Client: How does a nanobody grip a helical surface where exposed hydrophobic side chains sit among polar and acidic ones? My target is a HEPN domain-containing protein from Acidianus, possibly just one domain of it.

Target: MMLIRTSAEIYLEEADEFLNKGDLVDACEKYYKAARESIILLAYKYNIHGDNIEDIVTKLAEILGDNIISYWAGASLLYTARKELDAELIKMYRQDVVELVNLANEKFNS

Starting nanobody: QVQLQESGGGLVQAGGSLRLSCAASGRTFSILTMGWFRKAPGKEREFVAAIIHDGWATYYADSVKGRFAFSRDNAKNTVYLQMNSLKPEDTAVYYCVALLRSSGSLRDPENYDYWGQGTQVTVSS

The two are predicted to dock like this:
Amino acid sequence: MMLIRTSAEIYLEEADEFLNKGDLVDACEKYYKAARESIILLAYKYNIHGDNIEDIVTKLAEILGDNIISYWAGASLLYTARKELDAELIKMYRQDVVELVNLANEKFNS
Amino acid sequence: QVQLQESGGGLVQAGGSLRLSCAASGRTFSILTMGWFRKAPGKEREFVAAIIHDGWATYYADSVKGRFAFSRDNAKNTVYLQMNSLKPEDTAVYYCVALLRSSGSLRDPENYDYWGQGTQVTVSS
Repeated sequence: MMLIRTSAEIYLEEADEFLNKGDLVDACEKYYKAARESIILLAYKYNIHGDNIEDIVTKLAEILGDNIISYWAGASLLYTARKELDAELIKMYRQDVVELVNLANEKFNS
Repeated sequence: QVQLQESGGGLVQAGGSLRLSCAASGRTFSILTMGWFRKAPGKEREFVAAIIHDGWATYYADSVKGRFAFSRDNAKNTVYLQMNSLKPEDTAVYYCVALLRSSGSLRDPENYDYWGQGTQVTVSS
């Protein structure tokens, strides 16, 4: 079976490239896009519908556990605070994006 | 470094209301996840509520859902817990908590980095 990379994985790599170049706002925006795409993939997998992405995350947490709420909290902060975060904080919240991307890949390919 | 200061505790009759406040200082308040835990004598610390940065999501323990309302005011660096329809079993020391990075369940007290000193809430029957 040929492994096809998800759009979330591609966005995560692009975000890392921006971070390595010191383009912090662009990195944050791309990390957020990776996380948002991961939530969309999970929602599709579990046939979850919602009025907004936070509603979807809450419903997904009922299935997948409360950790997804924590991961989304960190990922969404990358977007809302993108003009205030330094590289150290971005790397910290990047861990939450990685968790979402990995979770989506695990569930999508299983 | 974050410092948290609770206020608003006290004695109230069953069915009554109290409003707890927690003022935060030290770091940019808008990036913090804030929460409340409570500890009654002989019981472990119990999750009460959490509110995500910017207030886009709020979570409650089942035992308080529909009775308590958690809100944040980023302009004042303060969160509020409105406690209505209080019951004797709500009697506890209430702790304001904060978390810079949510790296696990928001319901787990071990995941919160910053703790206030606590404020006593006593609900008489």

Consultant: It has to cover the hydrophobic patches without stranding polar groups away from water. The structures and binding changes here are all computed, not measured. Numbering is sequential along each chain, with no antibody scheme. Every replacement is in the nanobody, and each variant is compared with the parent sequence, the best design up to that point.

Client: Rank I52T with S102V and G104K against the parent sequence. Which binds more strongly?

Consultant: The parent is predicted to. Its I52 in CDR2 rests on target A73, while in CDR3, S102 lies against target S70 and the G104 backbone hydrogen-bonds to that serine. The variant has no reliable modelled placement, so the blame cannot be divided.

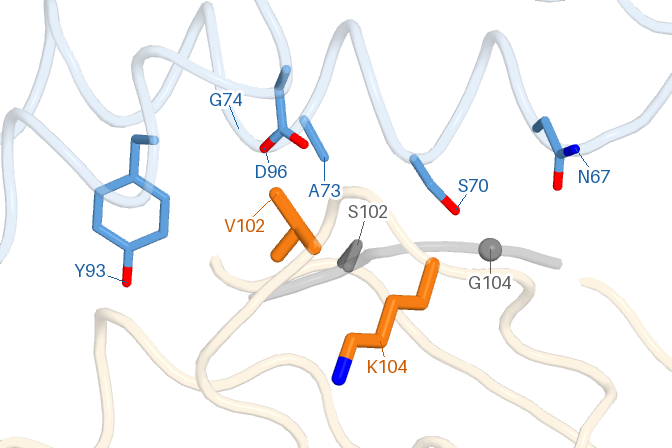
S102V and G104K near target N67, S70 and A73, with old side chains gray, new ones orange and target residues blue. In every panel, a dashed line is a polar contact in that particular model; only those that persist from model to model count as bonds in the text.

Client: If L100D were the only difference, would binding remain the same?

Consultant: No, it is predicted to decrease. L100 in CDR3 hydrogen-bonds through its backbone to target Y93. Aspartate could do that too, but the variant's position is uncertain. A charge may be costly beside the hydrophobic target residues L89 and M92.

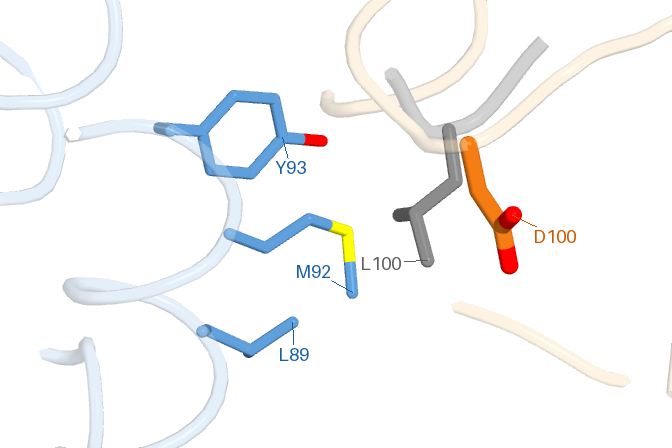
L100D with target L89, M92 and Y93.

Client: Does T28S with I31L compromise binding?

Consultant: No, it is a predicted improvement, and both replacements enter the parent sequence. In CDR1, T28 grazes target E84, whereas serine has no lasting contact. Residue 31 sits against target L77 before and after. Leucine's different branching may fit better, though neither replacement is tested alone.

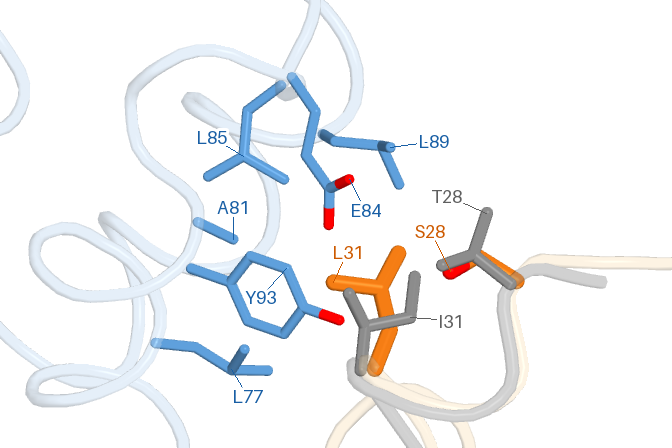
I31L and T28S with target L77, E84 and L85.

Client: What is the expected effect of L31Y, R101Y and S102L together?

Consultant: They are expected to diminish binding greatly. In the parent, L31 meets target L77, S102 meets target S70, and R101 in CDR3 lies along target M92, Y93, Q95 and D96, forming a salt bridge with the last. Crowding is plausible, but no dependable pose shows it.

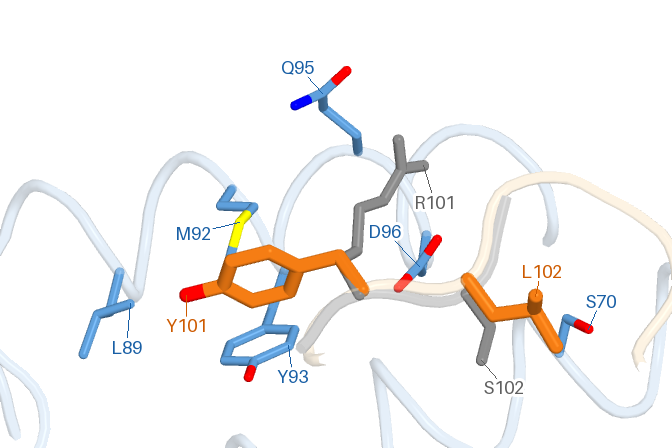
R101Y and S102L, laid over the parent's pose, with target S70, M92, Y93 and D96.

Client: Does I52L with G104F make the nanobody stick better?

Consultant: No, predicted binding gets worse. One replacement reshapes the side chain on target A73, and the other puts a ring on the glycine bonded to target S70. The variant cannot be placed confidently, and either could be responsible.

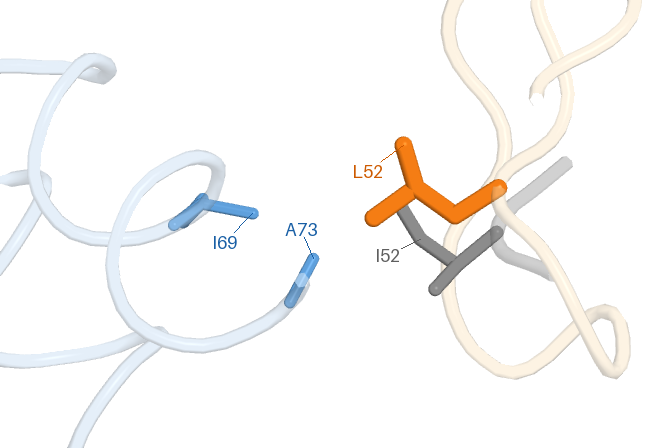
I52L with target I69 and A73.

Client: Which ranks higher, the parent sequence or D54S with G104F?

Consultant: The parent is predicted to bind more strongly. The nanobody's D54 in CDR2 has no persistent target contact to lose. The new pose is unresolved, but suspicion falls on G104F, shared with the previous variant.

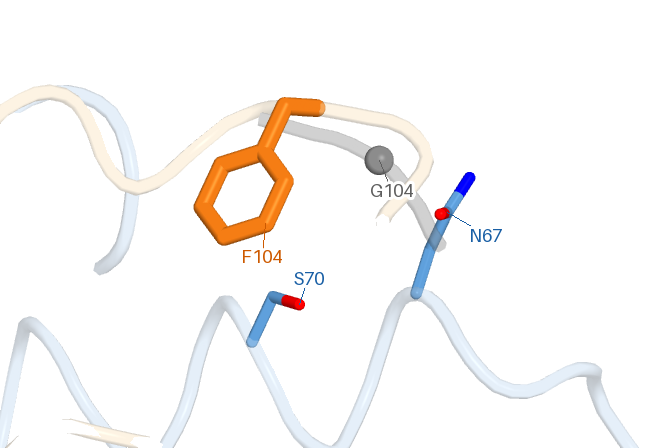
G104F with target N67 and S70.

Client: Would binding stay the same with S30I and Y59T?

Consultant: No, the prediction is a decrease. S30 in CDR1 only brushes target L77 and E84, while Y59 in CDR2 leans on target I69. Threonine may be too short to cover that patch, or isoleucine unwelcome near the acid. Without a trustworthy pose, both remain guesses.

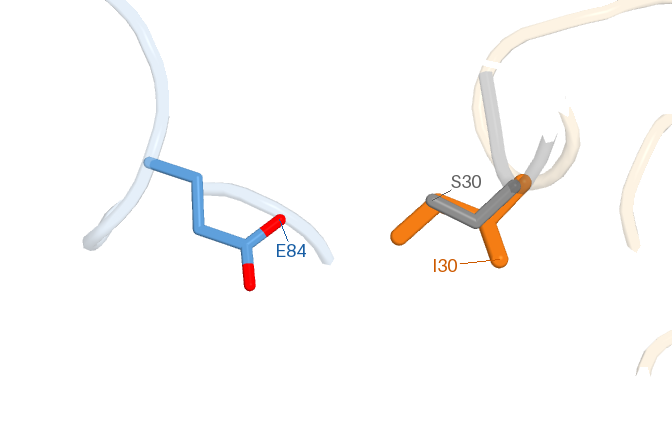
S30I with target E84.

Client: Does S102A with R107H compromise binding?

Consultant: Yes, in the prediction it does. S102 contacts target S70, and R107 in CDR3 forms a salt bridge with target D66. Histidine is shorter and mostly neutral, so it is a poor substitute in such a pair, although the variant's own contacts are uncertain.

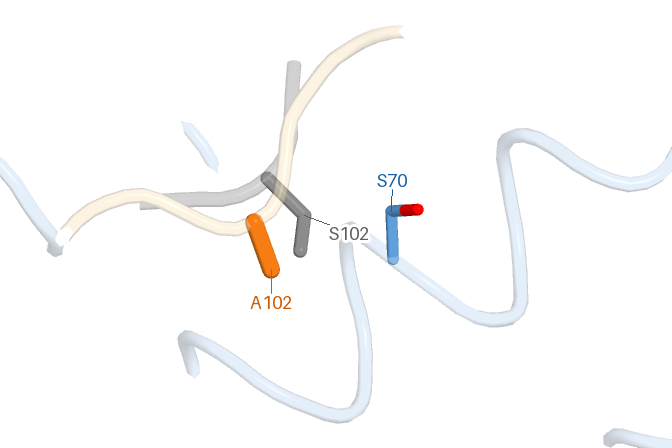
S102A with target S70.

Client: What should I expect from S102A alone?

Consultant: Essentially no effect on binding is expected, and the parent stays. Alanine only skims target S70, where serine sits more closely. The hydroxyl seems dispensable, which points to R107H as the likelier cause of the previous loss.

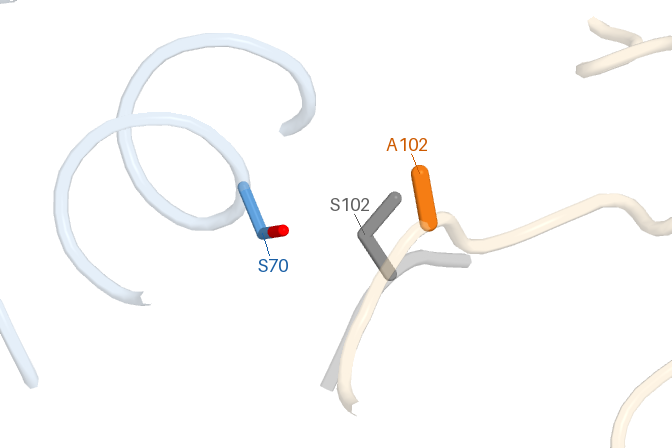
S102A by itself, with target S70.

Client: Does H53Y with S102T improve binding?

Consultant: No, it is predicted to be far worse. H53 in CDR2 lies against target A73 and L77 and hydrogen-bonds to target S76 and the A73 backbone. Tyrosine probably cannot reproduce that geometry, but threonine also adds a branch beside target S70, and no credible pose separates the effects.

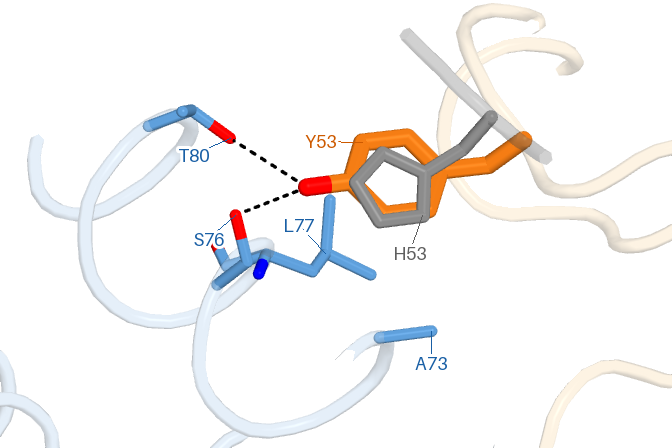
H53Y with target A73, S76, L77 and T80.

Client: How does G104F alone rank against the parent sequence?

Consultant: The parent appears stronger in the prediction, and the variant finds no convincing placement. Glycine's bond to target S70 uses only backbone, so its advantage may be flexibility or compactness. This replacement could account for both earlier losses involving it.

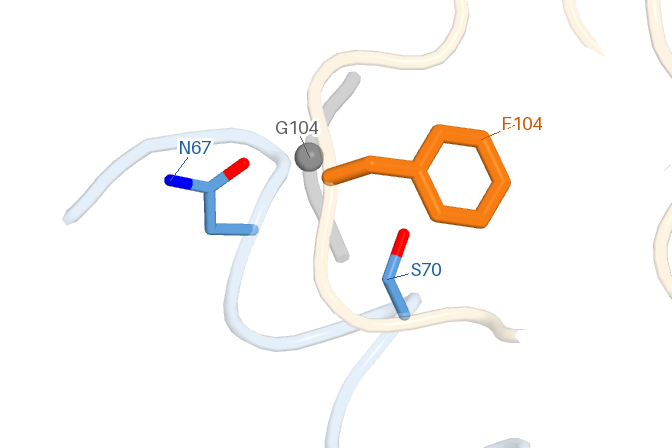
G104F by itself, with target N67 and S70.

Client: With S105N as the only difference, is binding unchanged?

Consultant: No, it is expected to fall. S105 in CDR3 makes a backbone hydrogen bond to target N67. Asparagine is also polar but larger, and might disturb the loop. With the pose in doubt, the contacts do not explain the loss.

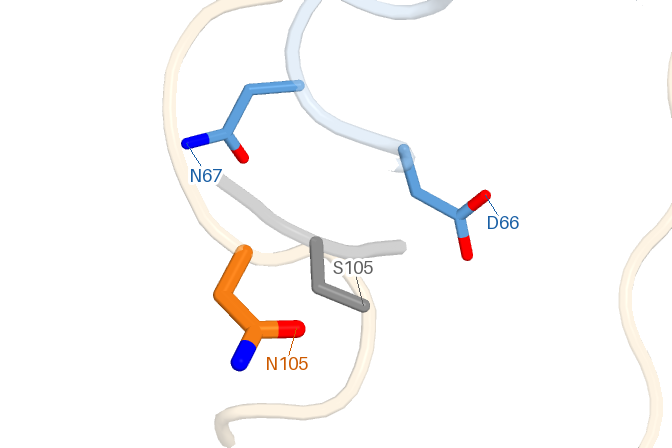
S105N with target D66 and N67.

Client: Do I52V, R101F and S102A together compromise binding?

Consultant: No, they improve predicted binding, and all three are carried forward. Residue 52 goes from resting on target A73 to lightly touching target I69. F101 covers target M92, Y93, Q95 and D96 as arginine does, without the salt bridge, and A102 sits against target S70. The salt bridge appears unnecessary, but no single replacement can claim the gain.

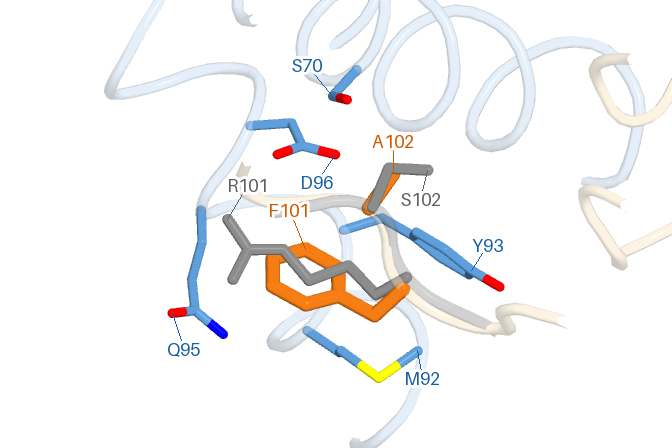
R101F and S102A with target S70, M92, Y93, Q95 and D96.

Client: What is the expected effect of L31G with G104R?

Consultant: Binding is expected to drop sharply. L31G removes the side chain covering target L77, and G104R adds bulk and charge at the backbone contact with target S70. Both could hurt, and the variant's placement is too uncertain to say more.

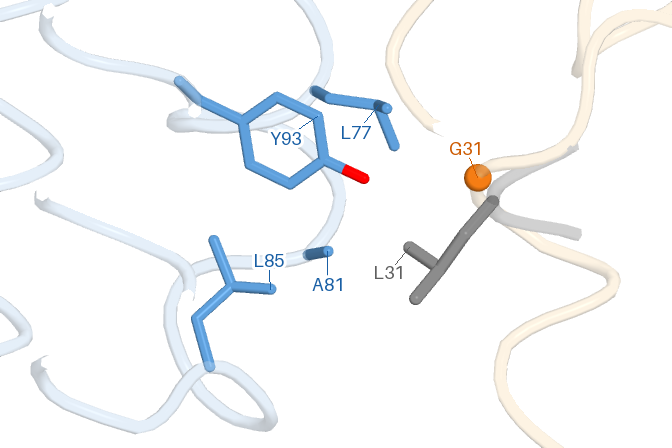
L31G, laid over the parent's pose, with target L77, A81, L85 and Y93.

Client: Does Y59L make it stick better?

Consultant: Yes, predicted binding improves, and this becomes the parent sequence. Tyrosine lies on target I69, whereas leucine lies against target D66. V52 now settles on target A73, and L106 takes over from A102 against target S70. Leucine offers an acid no charge pairing, so the gain may come from this wider repacking.

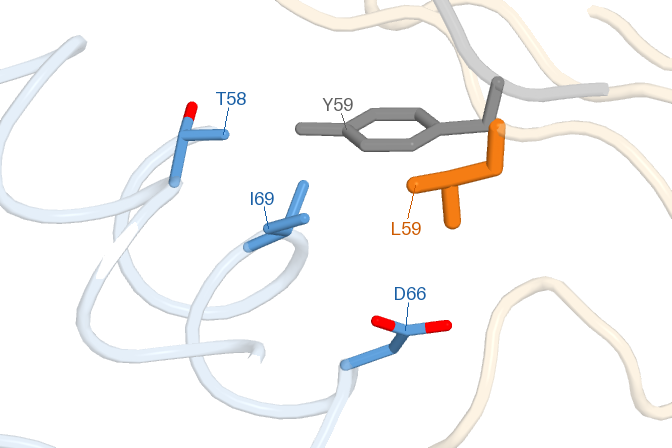
Y59L with target T58, D66 and I69.

Client: On this parent, which is stronger, the glycine or G104F?

Consultant: The glycine version is predicted to be stronger. F104 keeps the backbone hydrogen bond to target S70, while A102 gains one to S70 and S103 gains bonds to target D96. However, L100 loses its packing on target M92, and F101 on target D96. The ring seems to rearrange CDR3 at a cost that the added bonds do not repay.

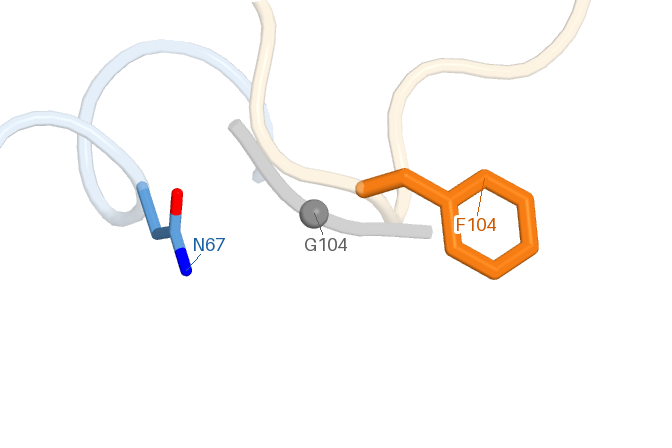
G104F with target N67.

Client: Would binding hold steady with H53I, W56F and S105L?

Consultant: No, a large decrease is predicted. Isoleucine cannot make H53's side-chain hydrogen bonds to target A73 and S76. Phenylalanine is smaller than W56, which spreads from CDR2 over target E54, V57, I69 and W72. Leucine adds bulk where S105 bonds to target N67. No firm pose emerges to single out a cause.

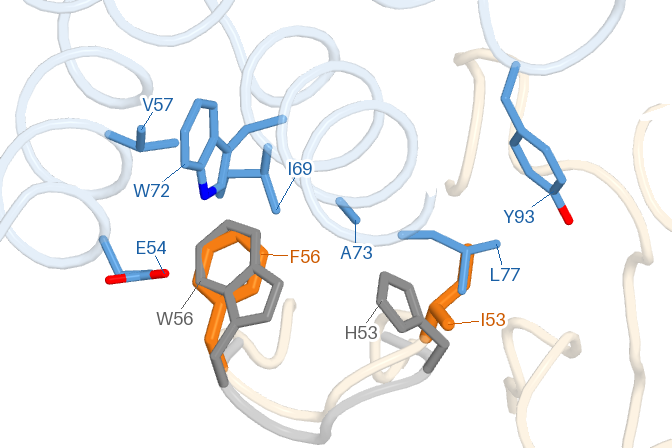
W56F and H53I with target E54, V57, I69, W72, A73 and L77.

Client: Does F101R compromise binding?

Consultant: No, it roughly matches the parent in the prediction, so phenylalanine stays. The ring contacts target M92, Y93, Q95 and D96, while arginine keeps only M92 and Q95 and does not regain its salt bridge. The extra side-chain contacts apparently contribute little.

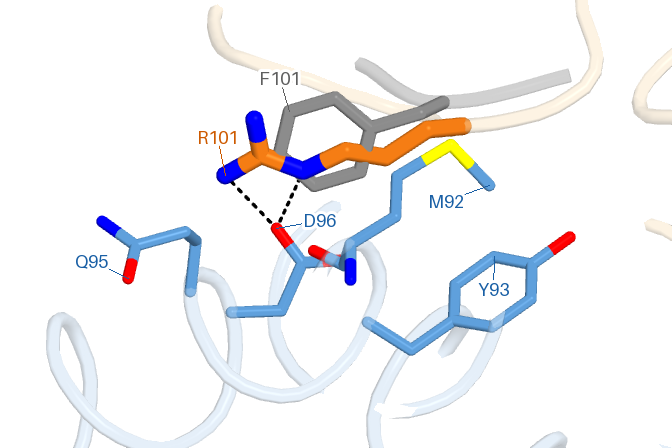
F101R with target M92, Y93, Q95 and D96.

Client: And the expected effect of F101G?

Consultant: It is expected to enhance binding, and it is kept. The ring's packing disappears, but the backbones of G101 and L31 now hydrogen-bond to target Y93. A102 forms a backbone-to-backbone bond with target M92 and lies against target Q95. The backbone bonds from L100 to target Y93 and from G104 to target S70 are lost. Removing the side chain probably lets the loop approach the helix more closely than either large residue allows.

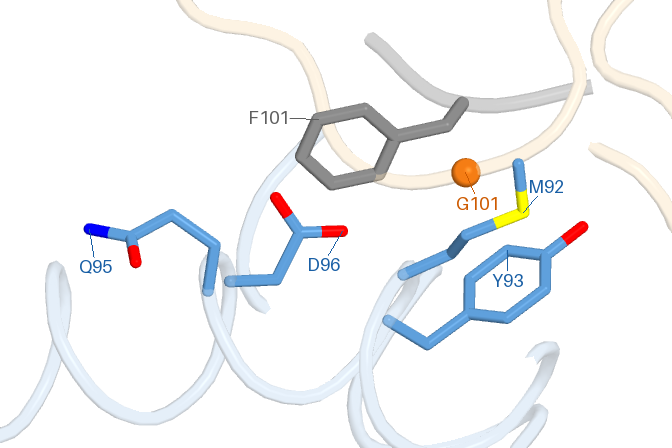
F101G with target M92, Y93, Q95 and D96.

Client: Which design is best overall?

Consultant: That variant, which differs from the start by T28S, I31L, I52V, Y59L, R101G and S102A. Its modelled interface is confident, and its predicted binding is far better than the starting nanobody's.

Final nanobody: QVQLQESGGGLVQAGGSLRLSCAASGRSFSLLTMGWFRKAPGKEREFVAAIVHDGWATLYADSVKGRFAFSRDNAKNTVYLQMNSLKPEDTAVYYCVALLGASGSLRDPENYDYWGQGTQVTVSS

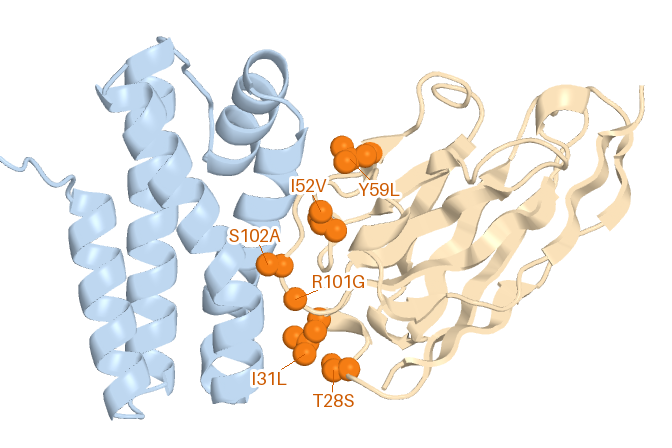
The final complex, with the target pale blue, the nanobody pale orange and side chains that differ from the start as orange spheres.

Client: What does this target want from a binder?

Consultant: The predictions favor moderately sized aliphatic side chains: L31 on target L77 and L85, V52 on target A73, L59 beside target D66, and L100 on target L89 and M92. They also favor keeping H53 to hydrogen-bond with the target's A73 backbone, W56 to cover target V57, I69 and W72, and R107 to pair with target D66, though those three are only replaced in combinations.

In CDR3, they favor small residues that present backbone to the target: G101 to Y93, A102 to M92 and S103 to S70, with glycine retained at 104 and serine at 105. They argue against aspartate at 100, bulk at 104 and asparagine at 105, and give no reason to keep a large side chain at 101 for the sake of target D96.